# Fitting a nanobody to the RNA-binding domain of ribonuclease 3

A site that mixes oily side chains, exposed backbone and charged groups poses a chemical problem. Covering nonpolar surface is favorable, but each polar group stripped of water needs a new partner. The target here, the double-stranded RNA-binding (DRBM) domain of ribonuclease 3 from *Ureaplasma parvum* serovar 3, presented such a mixture across its helices, strands and acidic tail.

Target sequence: DYKTIFQEQAQRINKKPIMYKLVRNEGDKKEVHLVWNDLIYGIGIASTRKEAEILAAKNAILKLDD

Starting nanobody: EVQLVESGGGVVQPGGSLRLSCAASGFTIGKHITAWYRQAAGIERELIASILDEDHPAYVDSVKGRFTISRDNSENTMYLQMNSLRAEDTGLYYCARPRLRYGITAYWGQGTLVTVSS

Predicted complex (target, then binder):
């Protein structure tokens, strides 16, 4: 589960809250921003909020990975 | 090897502008989150702006509306346009590529000094 993976790795760095903000909710399009340290680390767009959150976490991991 | 090199710092009057550059090597800047931090005397290094992609910049409240982060992927370079500078913006400005690894929170540049003074 990408949300769990992101949380475990981020908490090793600090204990700041990880937030999944629903920033667009238009019909079958949900856009979620993963926010940590007050910055956007990932964005997910999907038909459900749950799917969008998972994609935001996946994309954050990919962009932070070496 | 990953390297980040800042430039463009200097002395500027209040209300003035500066444009900082961060040349990246050893990675493709557009594939990663990159950010600007600053450090004033007596204060921890603070995050001021980040860019996930061209449509998703983010700023802390103290710089919103005055600073603009951008990237030119063809030049592998990140920029910070700083307008309406204030004395409290004085500090050492670093570009960074944040990491999700214990012990090393980012790749860092060396910093470029910005002094806002009459």
């Amino acid at each position: 589960d990408y949300k769990t993976i992101f949380q475990e790795q981020a908490q090793r760095i600090n204990k700041k809250p990880i937030m999944y903000k629903l920033v667009r909710n238009e019909g079958d399009k949900k856009e979620v921003h993963l926010v940590w340290n007050d910055l956007i680390y990932g964005i997910g767009i999907a038909s459900t909020r749950k799917e969008a959150e998972i994609l935001a976490a996946k994309n954050a991991i990919l962009k932070l990975d070496d | 090897e990953v390297q980040l090199v800042e430039s463009g710092g200097g002395v500027v009057q209040p209300g003035g502008s500066l444009r900082l550059s961060c040349a990246a090597s050893g990675f493709t800047i557009g594939k990663h989150i990159t950010a600007w931090y600053r450090q004033a005397a007596g204060i921890e290094r603070e995050l001021i702006a980040s860019i996930l992609d061209e449509d998703h910049p983010a700023y802390v409240d103290s710089v919103k509306g005055r600073f603009t982060i951008s990237r030119d992927n063809s030049e592998n370079t990140m920029y910070l346009q700083m307008n309406s500078l204030r004395a409290e913006d004085t500090g050492l400005y670093y570009c960074a590529r944040p990491r999700l690894r214990y012990g090393i929170t980012a790749y860092w540049g060396q910093g470029t000094l910005v002094t806002v003074s009459s």

All structures and outcomes were computed, and none was checked by experiment. Numbering runs sequentially along each chain, not by an antibody scheme. Target residues are marked as such; all others belong to the binder, whose binding loops are CDR1, CDR2 and CDR3.

## Round 1: His32Lys, Ala58Asn, Arg99Ser, Leu100Phe

With these mutations, spread over all three loops, predicted affinity increased over the start, and the variant became the running best. In CDR3, Phe100 took over leucine's hydrophobic patch around target Phe6, Ile13 and Trp36 and added a backbone hydrogen bond to target Leu64. Ser99 replaced arginine's salt bridge to target Asp66 with hydrogen bonds to that residue and the target Leu64 backbone.

In CDR1, histidine had bonded to the target Lys63 backbone, whereas the longer Lys32 reached the backbone of target Leu62 and Asp65. In CDR2, position 58 shifted from target Ile40 to Leu39. Better backbone pairing plausibly helped, though no mutation could be credited alone.

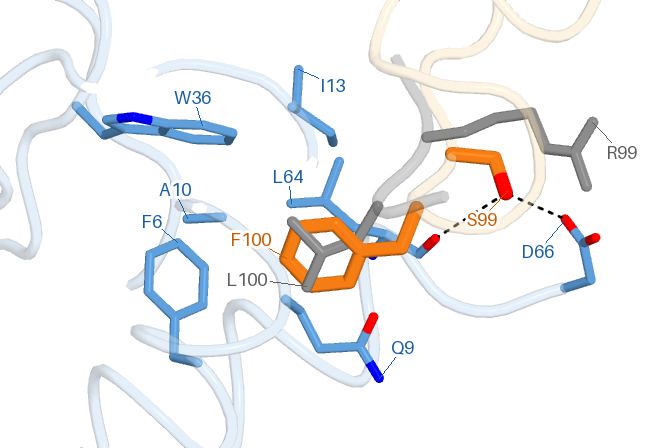
Leu100Phe and Arg99Ser near target Phe6, Trp36, Leu64 and Asp66, with old side chains gray, new ones orange and target residues blue. Dashes in these pictures mark polar contacts in a single prediction; some don't hold up in repeat predictions, and the text doesn't count them.

## Round 2: Leu52Tyr, Arg101Lys, Ile104Val

This set ranked higher and was carried forward. Tyr52 in CDR2 kept leucine's packing along the target strand from Ile40 to Ile43, adding a hydrogen bond to the target Ile43 backbone and one from its own backbone to target Lys63. Tyrosine may suit this strand because it both covers surface and offers a hydroxyl. Nearby, His56 gained a bond to target Glu31. In CDR3, Lys101 stayed against target Asp66, and Val104 against target Trp36.

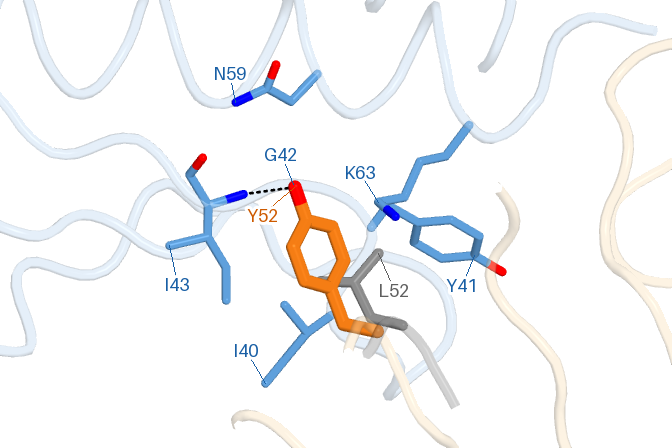
Leu52Tyr beside target Tyr41, Gly42, Ile43 and Lys63.

## Round 3: Tyr52Leu, Pro57Thr, Val104Ile

The modelled interface deteriorated, so the round 2 design remained the running best. Leu52 still lay along the strand but lacked tyrosine's hydrogen bonds, the likeliest cost. Position 57 in CDR2 had no stable contact as either residue, and Ile104 still touched target Trp36.

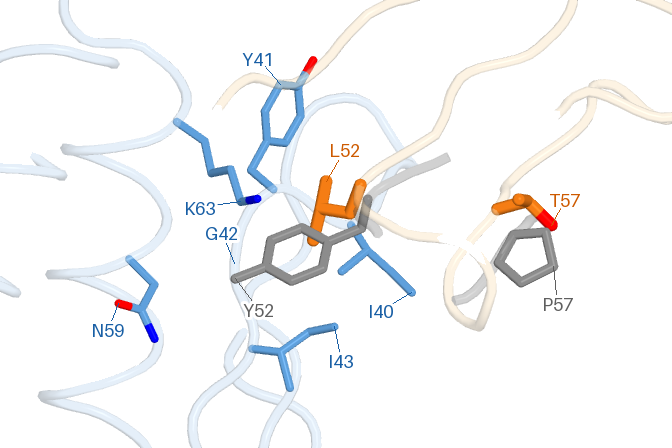
Tyr52Leu and Pro57Thr, with target Ile40 through Ile43.

## Round 4: Ile33Val, Ala106Leu

Predicted affinity was essentially unchanged, and neither mutation was kept. In CDR1, the smaller Val33 met target Tyr41 and Lys63 as isoleucine had. Position 106 in CDR3 formed no lasting contact before or after.

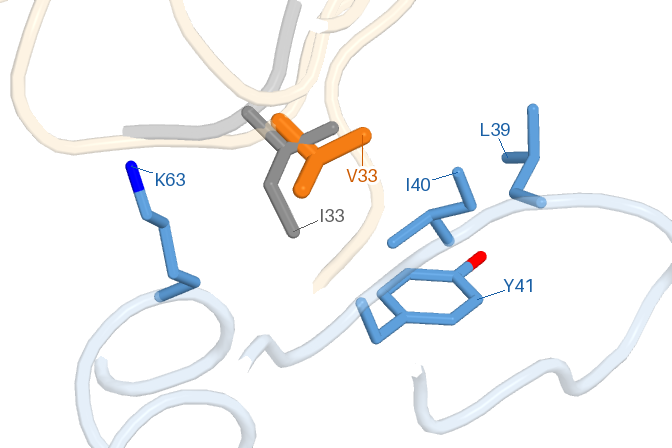
Ile33Val beside target Tyr41 and Lys63.

## Round 5: Lys32His, Tyr52Leu, Phe100Leu, Val104Ile

Restoring these starting residues decreased predicted affinity, and the variant was dropped. His32 bonded to the target Lys63 backbone in place of target Leu62 and Asp65, and Leu52 lost the bond to target Ile43. Leu100 retained much of phenylalanine's packing and its backbone bond, while Ile104 stayed on target Trp36. The loss may therefore have been mainly polar.

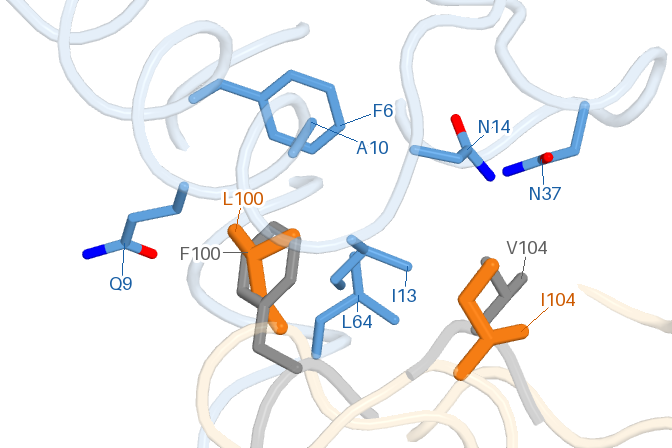
Phe100Leu and Val104Ile near target Phe6, Ile13, Asn37 and Leu64.

## Round 6: Ile33Leu, Tyr52Ile, Lys101Gly

This variant ranked lower and was set aside. Leu33 held target Tyr41 but let go of target Lys63. Ile52 covered the strand with no hydroxyl to offer target Ile43, and Gly101, lacking a side chain, only grazed target Asp66. Any of these could have contributed.

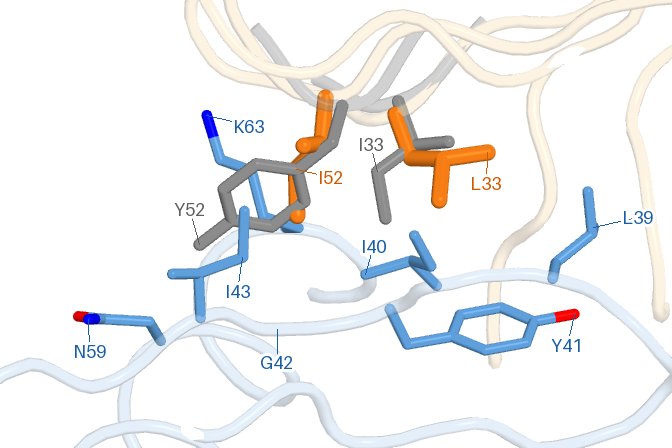
Tyr52Ile and Ile33Leu near target Tyr41, Ile43 and Lys63.

## Round 7: Ile33Phe, Val104Tyr

With aromatic rings at both positions, the modelled interface improved, giving a new running best. Phe33 stayed against target Tyr41 and traded packing on target Lys63 for a backbone-to-backbone bond with it. Valine had touched target Trp36 and Asn37; Tyr104 spanned target Ile13 and Trp36 and hydrogen-bonded to target Tyr41.

The larger rings probably filled this aromatic region better. CDR1 also gained a Gly30 backbone bond to target Lys63 and a Lys32 salt bridge to target Asp65, although His56 and Ser99 lost their bonds to target Glu31 and Asp66, respectively.

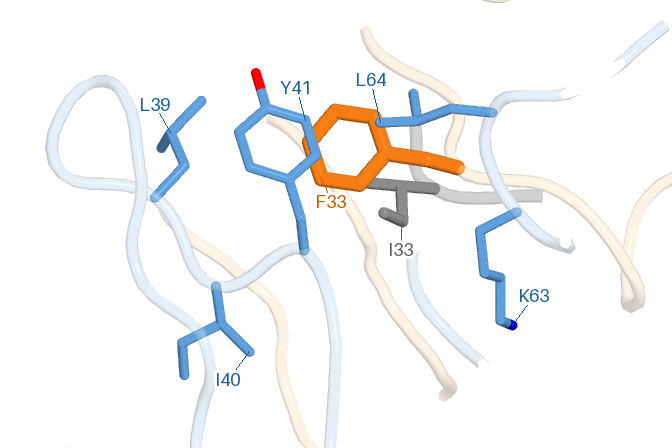
Ile33Phe beside target Tyr41, Lys63 and Leu64.

## Round 8: Phe33Val, Phe100Leu

Replacing both phenylalanines decreased predicted affinity, leaving the round 7 design in place. Val33 still touched target Tyr41 but lost the backbone bond to target Lys63. Leu100 no longer reached target Phe6 or Ile13, nor bonded to target Leu64. The rings may have helped seat the loops, although leucine had managed that backbone bond in round 5.

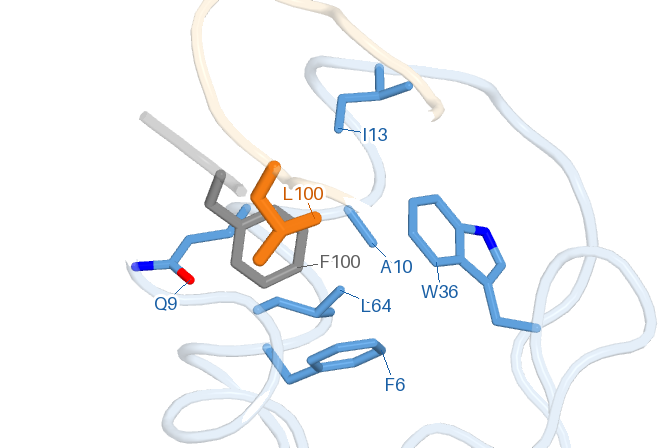
Phe100Leu among target Phe6, Ile13, Trp36 and Leu64.

## Round 9: Phe33Thr, Tyr52Ile, Ser99Gly, Tyr102Gly

This combination ranked far lower and was discarded. Thr33 kept the backbone bond but left target Tyr41, while Ile52 and Gly99 gave up bonds to the backbone of target Ile43 and Leu64, respectively. Position 102 in CDR3 had no stable contact either way, though the added glycines may have loosened that loop.

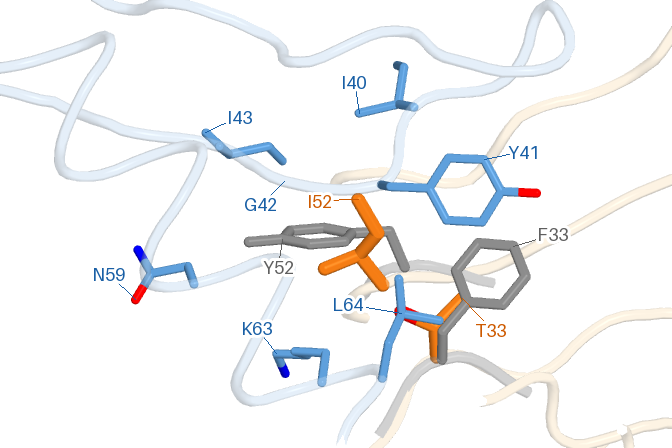
Tyr52Ile and Phe33Thr near target Tyr41, Ile43 and Lys63.

## Round 10: Gly30Trp, His56Ser, Ser99Asn, Tyr104Leu

The modelled interface deteriorated sharply, and the running best stood. Leu104 preserved the packing on target Ile13 and Trp36 but could not hydrogen-bond to target Tyr41. Asn99 bonded to target Asp66 instead of the target Leu64 backbone, and Ser56 nearly lost histidine's contact with target Ile43. Trp30 kept the backbone bond to target Lys63, so the contacts revealed no cost of its bulk.

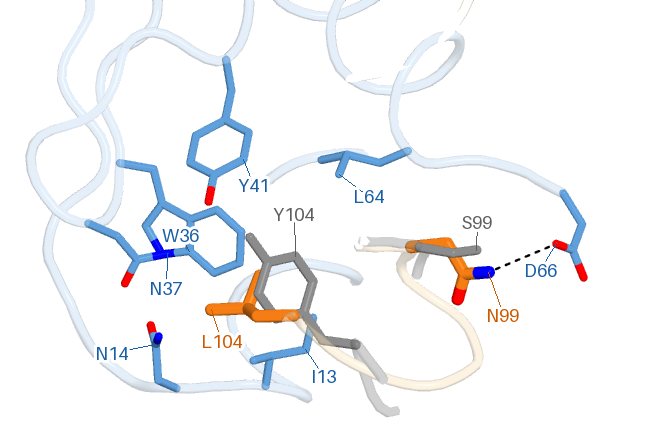
Tyr104Leu and Ser99Asn near target Trp36, Tyr41, Leu64 and Asp66.

## Round 11: Lys32Leu, Tyr52Asn

Predicted affinity decreased greatly, and the pair was rejected. The variant could not be placed reliably, so any explanation rests on the old contacts. Leucine could not reproduce lysine's hydrogen bonds or its salt bridge to target Asp65, and asparagine was probably too small to cover the strand.

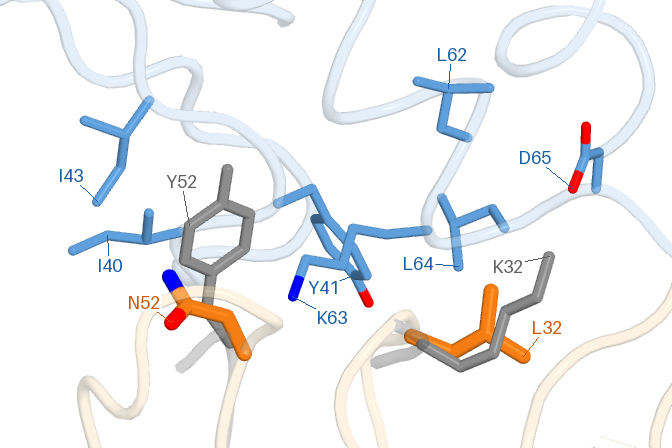
Tyr52Asn and Lys32Leu laid onto the earlier design's pose, near target Ile43, Leu62 and Asp65.

## Round 12: Phe33Val, Tyr52Phe

This pair ranked far lower and was not retained. Phe52 touched the same residues as tyrosine but lost the bond to the target Ile43 backbone. Val33 again lacked the backbone bond to target Lys63, and the Lys32 salt bridge disappeared. Round 8 shared Phe33Val yet fell less, which suggests that the Tyr52 hydroxyl mattered.

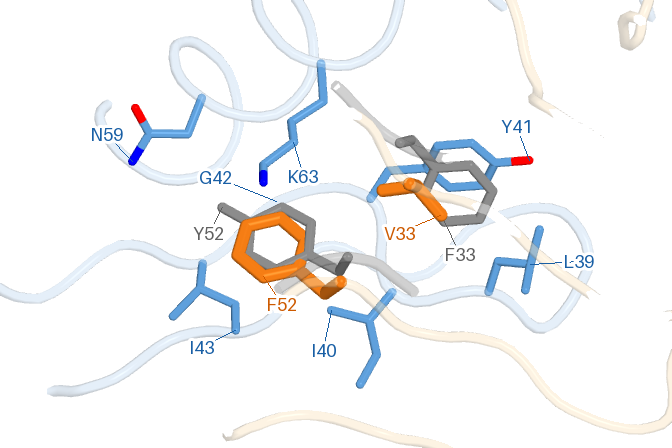
Tyr52Phe and Phe33Val near target Tyr41, Ile43 and Lys63.

## Round 13: Lys32Ser, Phe33Ile, Tyr104Leu

With these smaller side chains the modelled interface deteriorated, and none was kept. Ser32 merely brushed target Lys63, losing lysine's polar contacts. Ile33 rested against target Tyr41 and Lys63 without the backbone bond. Leu104 packed broadly, even on target Tyr41, but made no hydrogen bond there. Packing apparently did not compensate for the polar losses.

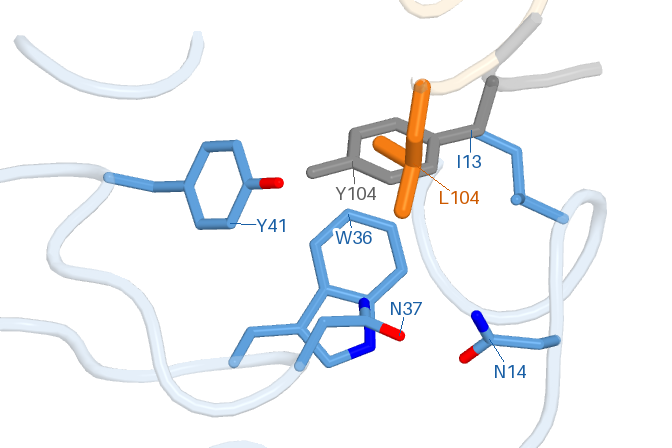
Tyr104Leu near target Ile13, Trp36 and Tyr41, with the old binder laid onto the new pose.

## Round 14: Gly30Tyr, Ser99Glu, Tyr107His

A large decrease in predicted affinity followed, and the running best was unchanged. Glu99 lost serine's bond to target Leu64 and brought a negative charge beside target Asp66, probably causing repulsion. In CDR3, His107 also lost tyrosine's hydrogen bond to that aspartate. Tyr30 preserved the backbone bond to target Lys63.

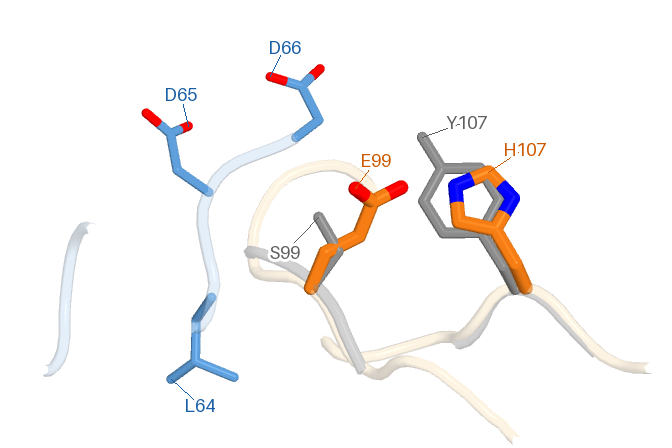
Ser99Glu and Tyr107His with target Leu64, Asp65 and Asp66.

## Round 15: Ser50Asn, Tyr52Arg, Asp53Ser, Tyr104Phe

The variant ranked far lower and was dropped; its position on the target was uncertain. Ser50 and Asp53 in CDR2 had made only glancing contacts, whereas the tyrosines had bonded to target Ile43 and Tyr41. Besides removing their hydroxyls, the mutations made CDR2 more positive near target Lys63, which may have been unfavorable.

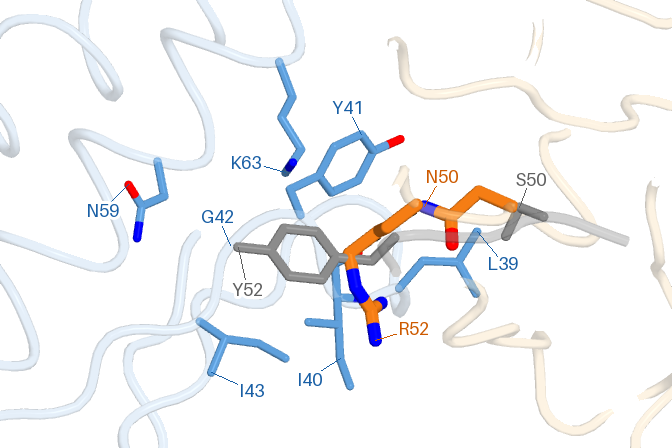
Tyr52Arg and Ser50Asn with target Leu39, Ile43 and Lys63.

## Round 16: Phe33Asp, Asn58Tyr, Arg97Tyr, Phe100Ile

The modelled interface deteriorated severely, and nothing was carried forward. No dependable pose emerged. Asp33 put a charge where a ring had covered target Tyr41, and Tyr97 in CDR3 could not keep arginine's salt bridge to target Asp66. Ile100 removed the ring from the hydrophobic patch, while Tyr58 added bulk where asparagine had met target Leu39. Their separate effects remained unknown.

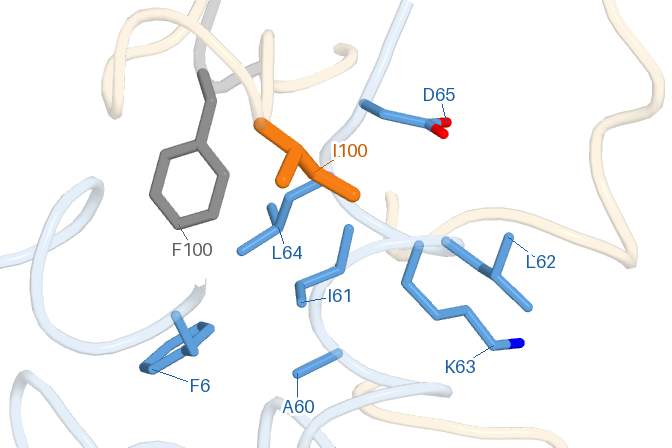
Phe100Ile laid onto the earlier design's pose, near target Phe6, Ile61 and Leu64.

## Round 17: Ser50Pro, Phe100Ser, Tyr107Arg

Predicted affinity decreased steeply, and the running best held. The variant had no trustworthy placement. Serine was presumably too small and polar to replace Phe100 against target Phe6 and Trp36. Pro50 may have distorted CDR2, and Arg107 replaced a tyrosine that had bonded to target Asp66.

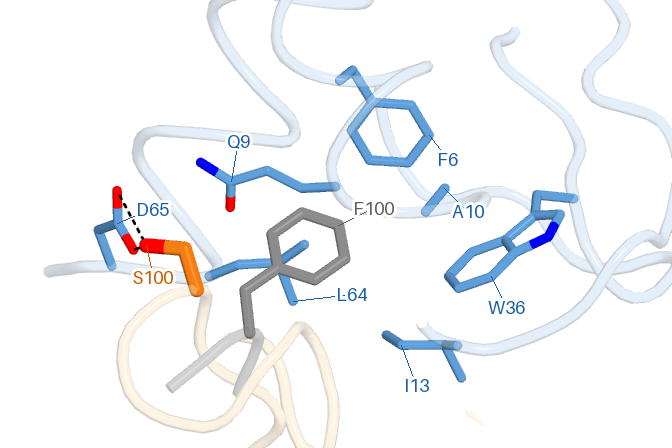
Phe100Ser with target Phe6, Ile13, Trp36 and Leu64.

## What this target wants from a binder

The round 7 design was the best overall, combining the mutations of rounds 1, 2 and 7. It ranked far higher than the start, with moderate confidence in its predicted interface.

Its sequence: EVQLVESGGGVVQPGGSLRLSCAASGFTIGKKFTAWYRQAAGIERELIASIYDEDHPNYVDSVKGRFTISRDNSENTMYLQMNSLRAEDTGLYYCARPSFKYGYTAYWGQGTLVTVSS

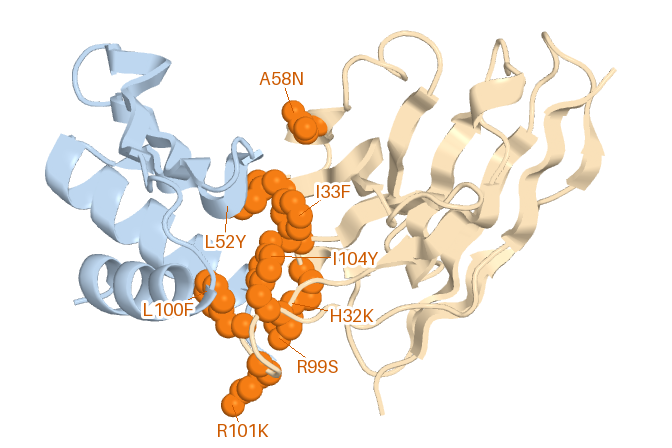
The whole complex, with the target pale blue, the binder pale orange and side chains that differ from the start as orange spheres.

The predictions favored aromatic packing joined to hydrogen bonding. Phe100 covered the patch around target Phe6, Ile13, Trp36 and Leu64, and Phe33 lay against target Tyr41. Positions 52 and 104 favored tyrosine, whose ring packed while its hydroxyl could reach the target Ile43 backbone or target Tyr41, respectively.

At the target's acidic tail, the predictions favored positive charges and hydrogen-bond donors: Lys32 for target Asp65, Arg97 and Tyr107 for target Asp66, and a small Ser99 for the neighboring target Leu64 backbone.

They disfavored variants that shrank the aromatic residues, removed those hydroxyls, replaced Lys32 or put an acid beside target Asp66. Because every round changed several residues, each of these preferences remains an inference from combinations.